Designing a helical minibinder against a bacterial thioesterase

A tryptophan sits near the end of a hydrophobic helix at the N terminus of our target, a thioesterase superfamily protein from Pseudomonadota. This helix, the loops flanking it and a second helical stretch bearing another tryptophan and several arginines form the site for a 67-residue minibinder. All structures and binding effects described here are computed, not measured.

The target sequence is: MNLIFRLLCVILGAWRGKALGLEEVSRVCFRVWPLDLDLNLHLTNSRYLALMDLGRTDLILRSGVWRAMRAQRLGVVLGGSALRFRRPLAPFARFTLETRLLGWDERWMYVEQVFIGPEGIACKAAMRAGFVKAGKLVPPGPVLAGLRPDAAAYGPPAPSWALDWAALEAQFAG

The starting binder is: SIAFTDRELAVILASVSYGAYKAAKRNGDSEELIQIYLKFYQALMRALNGEEDAEDVLNDFADFLNQ

Computed backbone of the complex, before any changes:
Amino acid sequence: MNLIFRLLCVILGAWRGKALGLEEVSRVCFRVWPLDLDLNLHLTNSRYLALMDLGRTDLILRSGVWRAMRAQRLGVVLGGSALRFRRPLAPFARFTLETRLLGWDERWMYVEQVFIGPEGIACKAAMRAGFVKAGKLVPPGPVLAGLRPDAAAYGPPAPSWALDWAALEAQFAG
Amino acid sequence: SIAFTDRELAVILASVSYGAYKAAKRNGDSEELIQIYLKFYQALMRALNGEEDAEDVLNDFADFLNQ
């Protein structure tokens, strides 16, 4: 199944699904198809990133973030990602992708995404995402404030590992 | 509660259909696929303009995806 068809299925599923608060967890179910496989007949590493895009789309749609983005003409960029693989996902395995917004700072939103297969967690990821307008980052707090009355200019604090991660990434800056 | 309305769904699907159309042209996909995406985009835009029944267009889209 190609990724465009999966995207359309996610959109229709979100249409019929429950609205989510920003703190709630998005869950999208998938199956490993033959076109998703690597030479070891497991879900290939690059496909995890593509599926995570779909998971974040479900959260954006069901949380209402897409309305704020449309009203302010915002895009979203991925500033970085870190993945830890634990178990492979076999052909035809059903799995759930969980997506949750952990928090934000003045520039970035931090998102956790977890692939849960028949044998438990297959992959856990941290994503750093930002709103952009005209090529520039837009602070997330003001954008999200209308969706969550208790939202502040700073959201919940970024996890300590996110700060360590950002410092490590600065060493790779090119 | 529902995540978004039928009109909101039509807006979202129109945006995605146009993006898919442009990507299919760039990638050299079959003309049949290119025209399918364009046809959906145009139908969704007519529905948003009140020229077609949005529910009918959305059902046609859903039927296509279930093939």
């Amino acid at each position: 199944m190609n990724l465009i068809f999966r995207l359309l299925c996610v959109i229709l599923g979100a249409w019929r699904g429950k609205a989510l608060g920003l703190e709630e967890v998005s869950r999208v179910c998938f199956r490993v198809w033959p076109l998703d496989l690597d030479l070891n007949l497991h879900l290939t590493n690059s496909r995890y990133l593509a599926l995570m895009d779909l998971g974040r789309t479900d959260l954006i749609l069901r949380s209402g973030v897409w309305r704020a983005m449309r009203a302010q003409r915002l895009g979203v960029v991925l500033g970085g990602s870190a993945l830890r693989f634990r178990r492979p996902l076999a052909p035809f395995a059903r799995f759930t992708l969980e997506t949750r917004l952990l928090g934000w700072d003045e520039r970035w939103m931090y998102v956790e995404q977890v692939f849960i297969g028949p044998e438990g967690i297959a992959c856990k990821a941290a994503m750093r995402a930002g709103f952009v307008k005209a090529g520039k980052l837009v602070p997330p707090g003001p954008v999200l404030a209308g969706l969550r009355p208790d939202a502040a200019a700073y959201g919940p604090p970024a996890p300590s590992w996110a700060l360590d991660w950002a410092a490590l990434e600065a060493q790779f800056a090119g | 509660s529902i995540a978004f309305t039928d009109r909101e769904l039509a807006v979202i699907l129109a945006s995605v259909s146009y993006g898919a159309y442009k990507a299919a042209k760039r990638n050299g996909d079959s003309e049949e696929l290119i025209q399918i995406y364009l046809k959906f985009y145009q139908a969704l835009m007519r529905a948003l303009n009140g020229e077609e029944d949005a529910e009918d267009v959305l059902n046609d889209f859903a039927d296509f995806l279930n093939q």

Each variant is made from the best binder so far, called the baseline, and compared with it. Substitutions are always in the binder.

We begin with E8W in helix 1. The starting binder cannot be placed reliably on the target, so E8 has no assignable partners. The verdict on E8W is essentially unchanged predicted binding. The variant's placement is also uncertain, so we learn little about this position and keep E8.

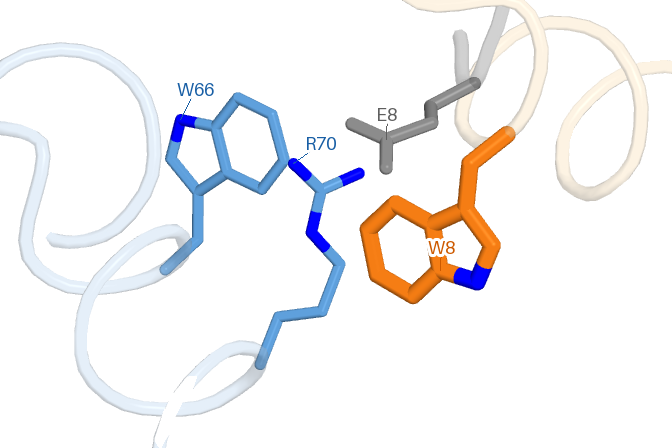
E8W near target W66 and R70, with the old binder laid onto the new pose, the old side chain gray, the new one orange and target residues blue. These views use one predicted model apiece and draw its polar contacts as dashes; only those that persist from model to model count as bonds in the text.

F61D replaces a helix 3 phenylalanine, whose partners are likewise unknown, with aspartate. The model's output is greatly improved binding to the target. The binder now takes a defined position, yet D61 makes no consistent target contact, so its contacts do not explain the gain. Perhaps removing a hydrophobic side chain discourages competing arrangements. F61D joins the baseline.

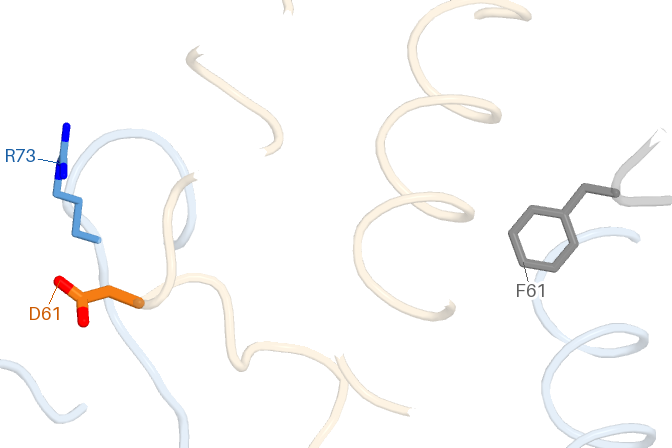
F61D and target R73, with the old binder laid onto the new pose.

F4L alters the binder's N-terminal loop, where F4 rests against target A14 and W15. In the model, this variant looks like a worse binder than the baseline. L4 keeps both partners and adds target W66, but binder V11 loses target R70 and binder L65 loses target L61. These losses may outweigh the local gain, and the substitution is set aside.

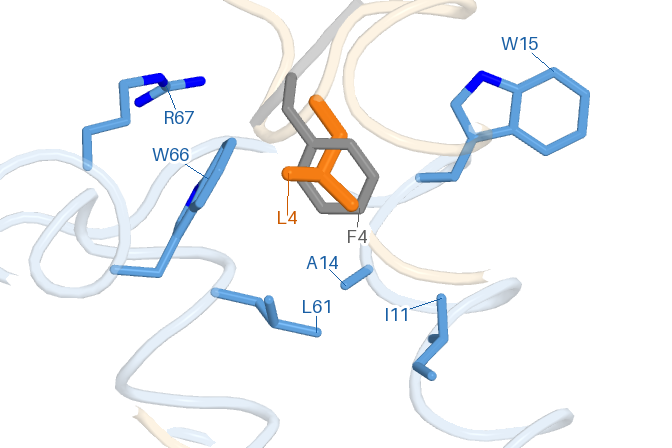
F4L among target A14, W15, L61 and W66.

I12F enlarges a helix 1 residue that nestles among target I11, L61 and W66. Per the model, binding moves sharply downward. The binder no longer has a reliable placement, which suggests that a rigid aromatic ring is hard to fit between these target helices, even though it is hydrophobic. I12 stays.

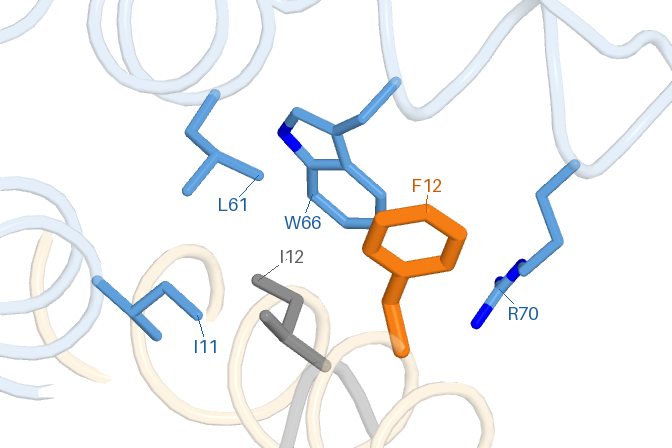
I12F with target I11, L61, W66 and R70.

The next variant combines I2P in the loop with L9A and V11E in helix 1. In the baseline, I2 grazes target G17 and A19, L9 lies against target L12 and W15, and V11 meets target R70. With these substitutions, the binder is expected to bind much more strongly. P2 still grazes the same residues, A9 retains only W15, and E11 forms a salt bridge with R70.

The whole binder also shifts. Its A3 gains target A19 and its L13 gains target L8 and L12, while its I12 leaves target L61 and its F64 leaves target W66 and M69. Charge pairing, reduced bulk beside W15 and a stiffer loop could each contribute, but their effects cannot be separated. All three substitutions enter the baseline.

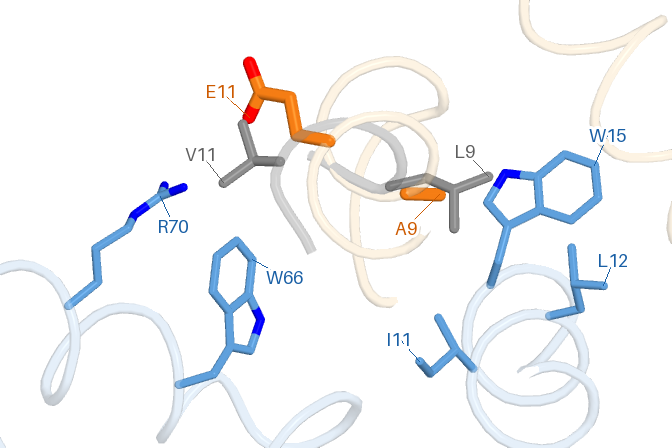
L9A and V11E with target L12, W15, W66 and R70.

N59D puts a negative charge on helix 3, where the asparagine lies against target W15. The verdict is greatly reduced predicted binding. D59 forms a salt bridge with target R16 but gives up W15, and binder L65 loses target L8. A likely reading is that an ion pair does not repay the lost packing and the cost of stripping water from a carboxylate. N59 is retained.

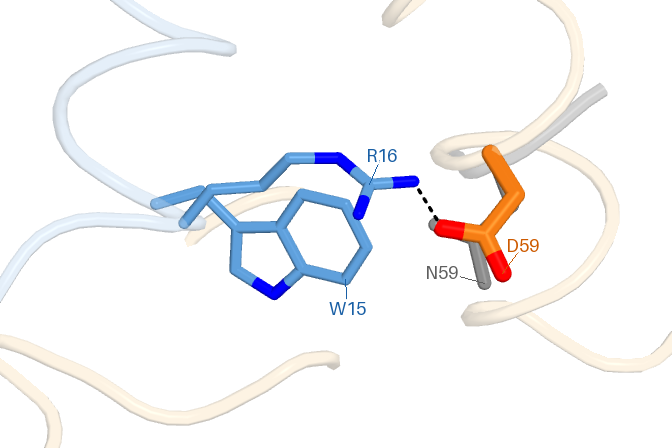
N59D beside target W15 and R16.

F4L is now made in the current baseline, where F4 touches target A14, W15 and L61. The model's output is improved binding. L4 exchanges L61 for target W66, and binder A3 gains a backbone hydrogen bond with target G17, although binder D6 stops packing against W15. The substitution that was unfavorable earlier is therefore carried forward. Probably the shifted binder lets the smaller side chain draw the loop closer, an example of how the value of a substitution depends on its background.

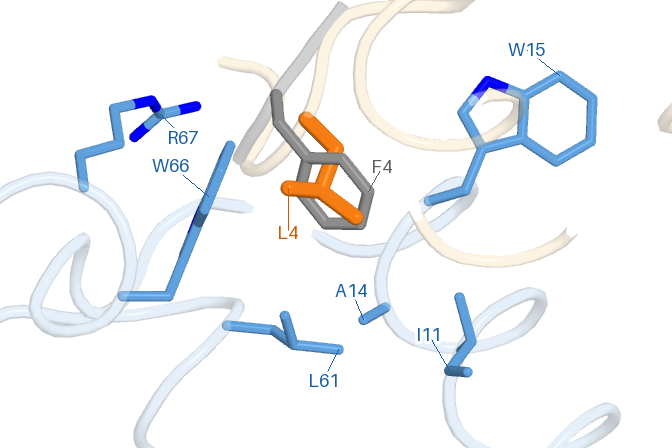
F4L with target A14, W15, L61 and W66.

I12M places a flexible, unbranched side chain where isoleucine touches target I11 and W66. The modelled variant looks like neither a better nor a worse binder than the baseline. M12 keeps both partners and reaches target L61, apparently adapting to the space without a net benefit. The baseline keeps I12.

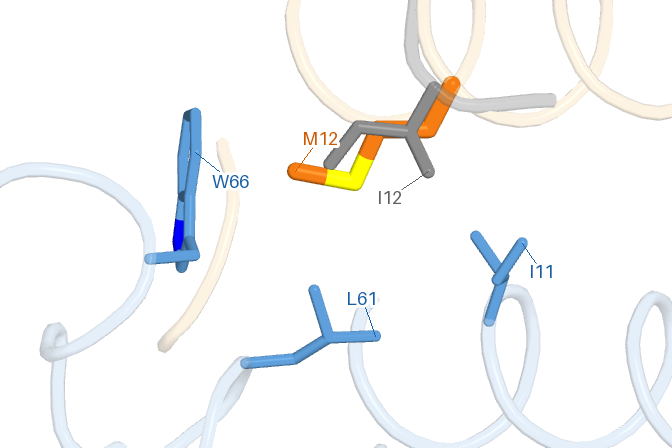
I12M among target I11, L61 and W66.

L4V, I12N and E55A are made together. L4 contacts target A14, W15 and W66, I12 contacts target I11 and W66, and E55 in helix 3 leans on target W15. Computed binding moves far downward. V4 loses A14, N12 only brushes I11, L61 and W66, and A55 scarcely reaches W15. Shorter side chains and a polar amide in a hydrophobic patch plausibly loosen the interface, though no single substitution can be blamed. None is kept.

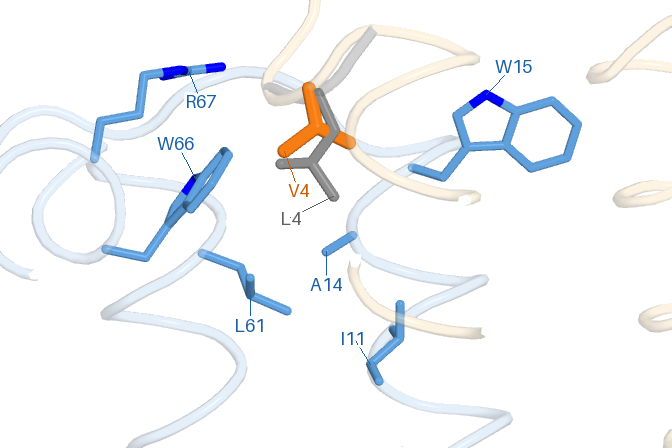
L4V with target A14, W15 and W66.

Another combination is A3E, E8W and N59I. A3 makes backbone hydrogen bonds to target G17 and R67 and fits against target A19 and R62. E8 lies on target W66 and pairs with R67, while N59 touches target W15 and hydrogen bonds to target R16. So altered, the binder is predicted to bind far less strongly. It has no dependable placement, and thus no new contacts to inspect. Disturbing several polar interactions at once may be responsible, and the baseline stands.

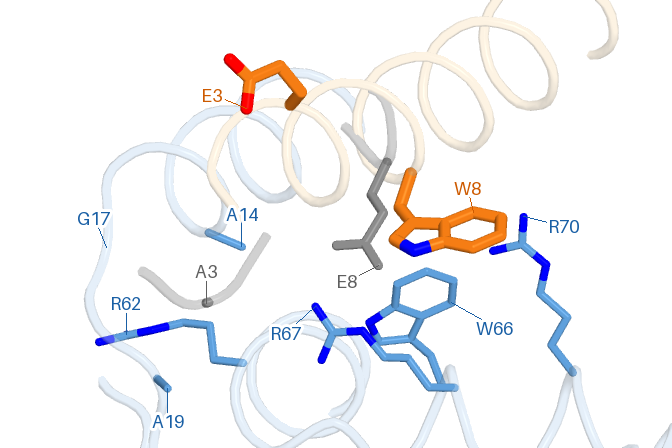
A3E and E8W near target G17, A19, R62, W66 and R67, with the variant laid onto the earlier design's pose.

D6L replaces a helix 1 aspartate that hydrogen bonds to target W15. The verdict is about the same predicted binding. L6 packs against the tryptophan instead, and binder F64 gains target F5 and L8. An indole offers both a hydrogen bond donor and a nonpolar face, so one interaction may stand in for the other. D6 remains.

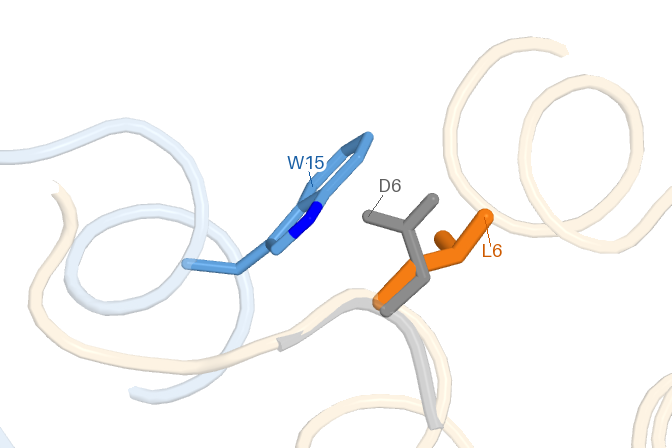
D6L beside target W15.

L13A trims a helix 1 leucine that sits against target L8, I11 and L12. The model reports impaired binding. A13 loses L12 and only skims the other two, presumably because a methyl group is too short to cover this hydrophobic surface. L13 is kept.

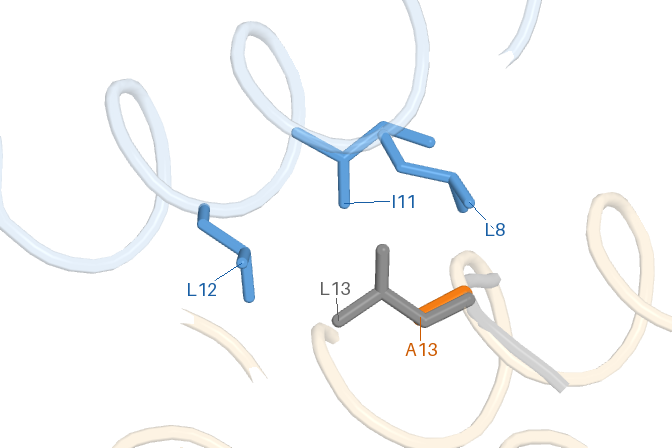
L13A with target L8, I11 and L12.

A9Y, E11T and I12V all fall in helix 1, where A9 touches target W15, E11 pairs with target R70, and I12 meets target I11 and W66. In the prediction, this variant looks about as good a binder as the baseline. Y9 contacts target A14, W15 and L61 and hydrogen bonds to the A14 backbone. T11 trades the salt bridge for contact with W66, and V12 touches I11, L61 and W66.

Elsewhere, binder L4 gains target L61 and R67, and binder D61 gains target L12. However, binder S1 and A3 lose their backbone hydrogen bonds to target A19 and G17, respectively, and A3 no longer rests on A19. Gains and losses seem to cancel, and the baseline is unchanged.

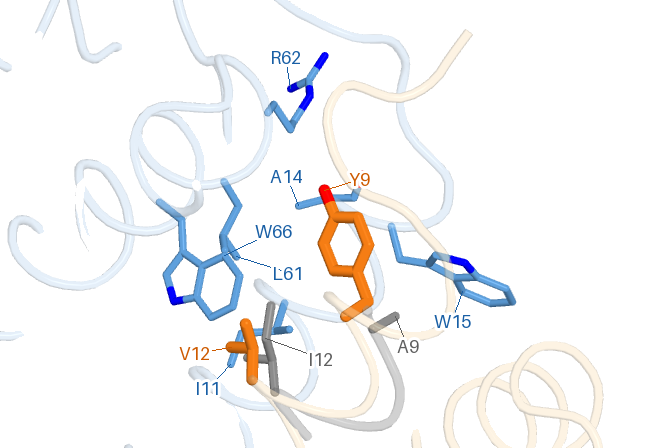
A9Y and I12V with target I11, A14, W15, L61 and W66.

S1Y changes the binder's first residue, whose backbone hydrogen bonds to that of target A19. Per the model, binding moves neither up nor down appreciably. Y1 preserves the bond and adds packing against A19. Because the bond uses main-chain atoms, the side chain probably matters little, and S1 stays.

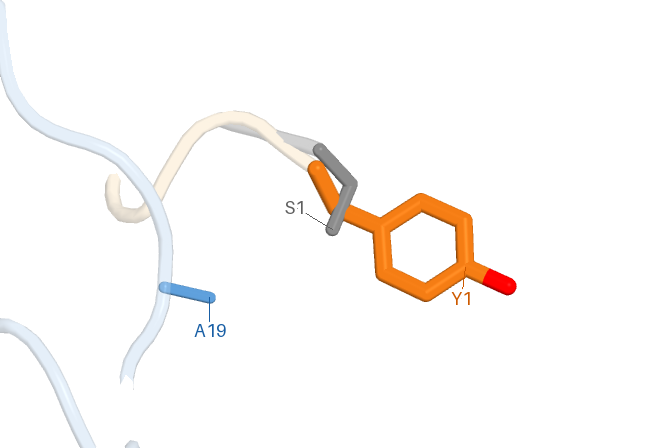
S1Y beside target A19.

L13W introduces a large ring system where leucine contacts target L8, I11 and L12. With this substitution, the binder is expected to bind less strongly. W13 touches the same residues, so the list of partners does not explain the decline. Taken with L13A, the result suggests that this position depends on fit, with alanine too small and tryptophan too bulky. L13 is retained.

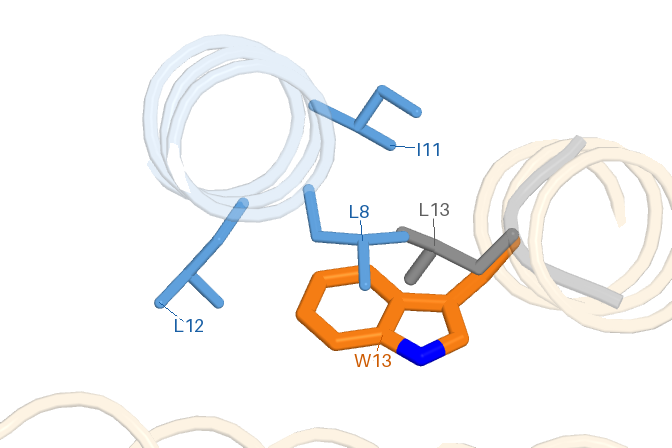
L13W with target L8, I11 and L12.

The best design in the series carries I2P, F4L, L9A, V11E and F61D. Its interface is modelled with confidence, and it is predicted to bind far better than the starting binder.

Its sequence is: SPALTDREAAEILASVSYGAYKAAKRNGDSEELIQIYLKFYQALMRALNGEEDAEDVLNDDADFLNQ

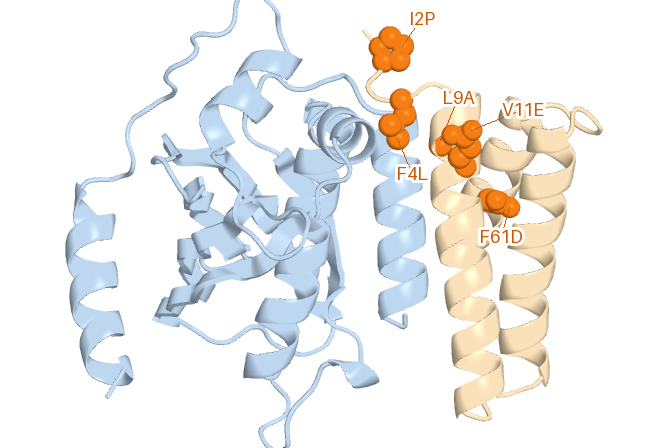
The final complex, with the target pale blue, the binder pale orange and side chains that differ from the start as orange spheres.

The predictions favor a binder that surrounds target W15, here with L4, D6, A9, E55, L58 and N59, and covers the rest of that helix with largely nonpolar side chains at positions 12, 13, 16, 33, 36, 37, 40 and 65. Leucine is preferred at 13 and, in the final background, at 4. Position 12 accepts isoleucine or methionine, and position 59 does better with a neutral amide than with a carboxylate. Around this core, binder S1 and A3 pair their backbones with the target loop, and E8 and E11 meet target R67 and R70, although the latter salt bridge can be spared when other contacts change with it. Positions 1 and 6 tolerate the larger residues tried.

The same predictions argue against phenylalanine at 12, a much smaller or larger residue at 13, and combined substitutions that strip packing or polar contacts from several places. They also favor aspartate over phenylalanine at binder position 61, even though that aspartate makes no steady contact with the target.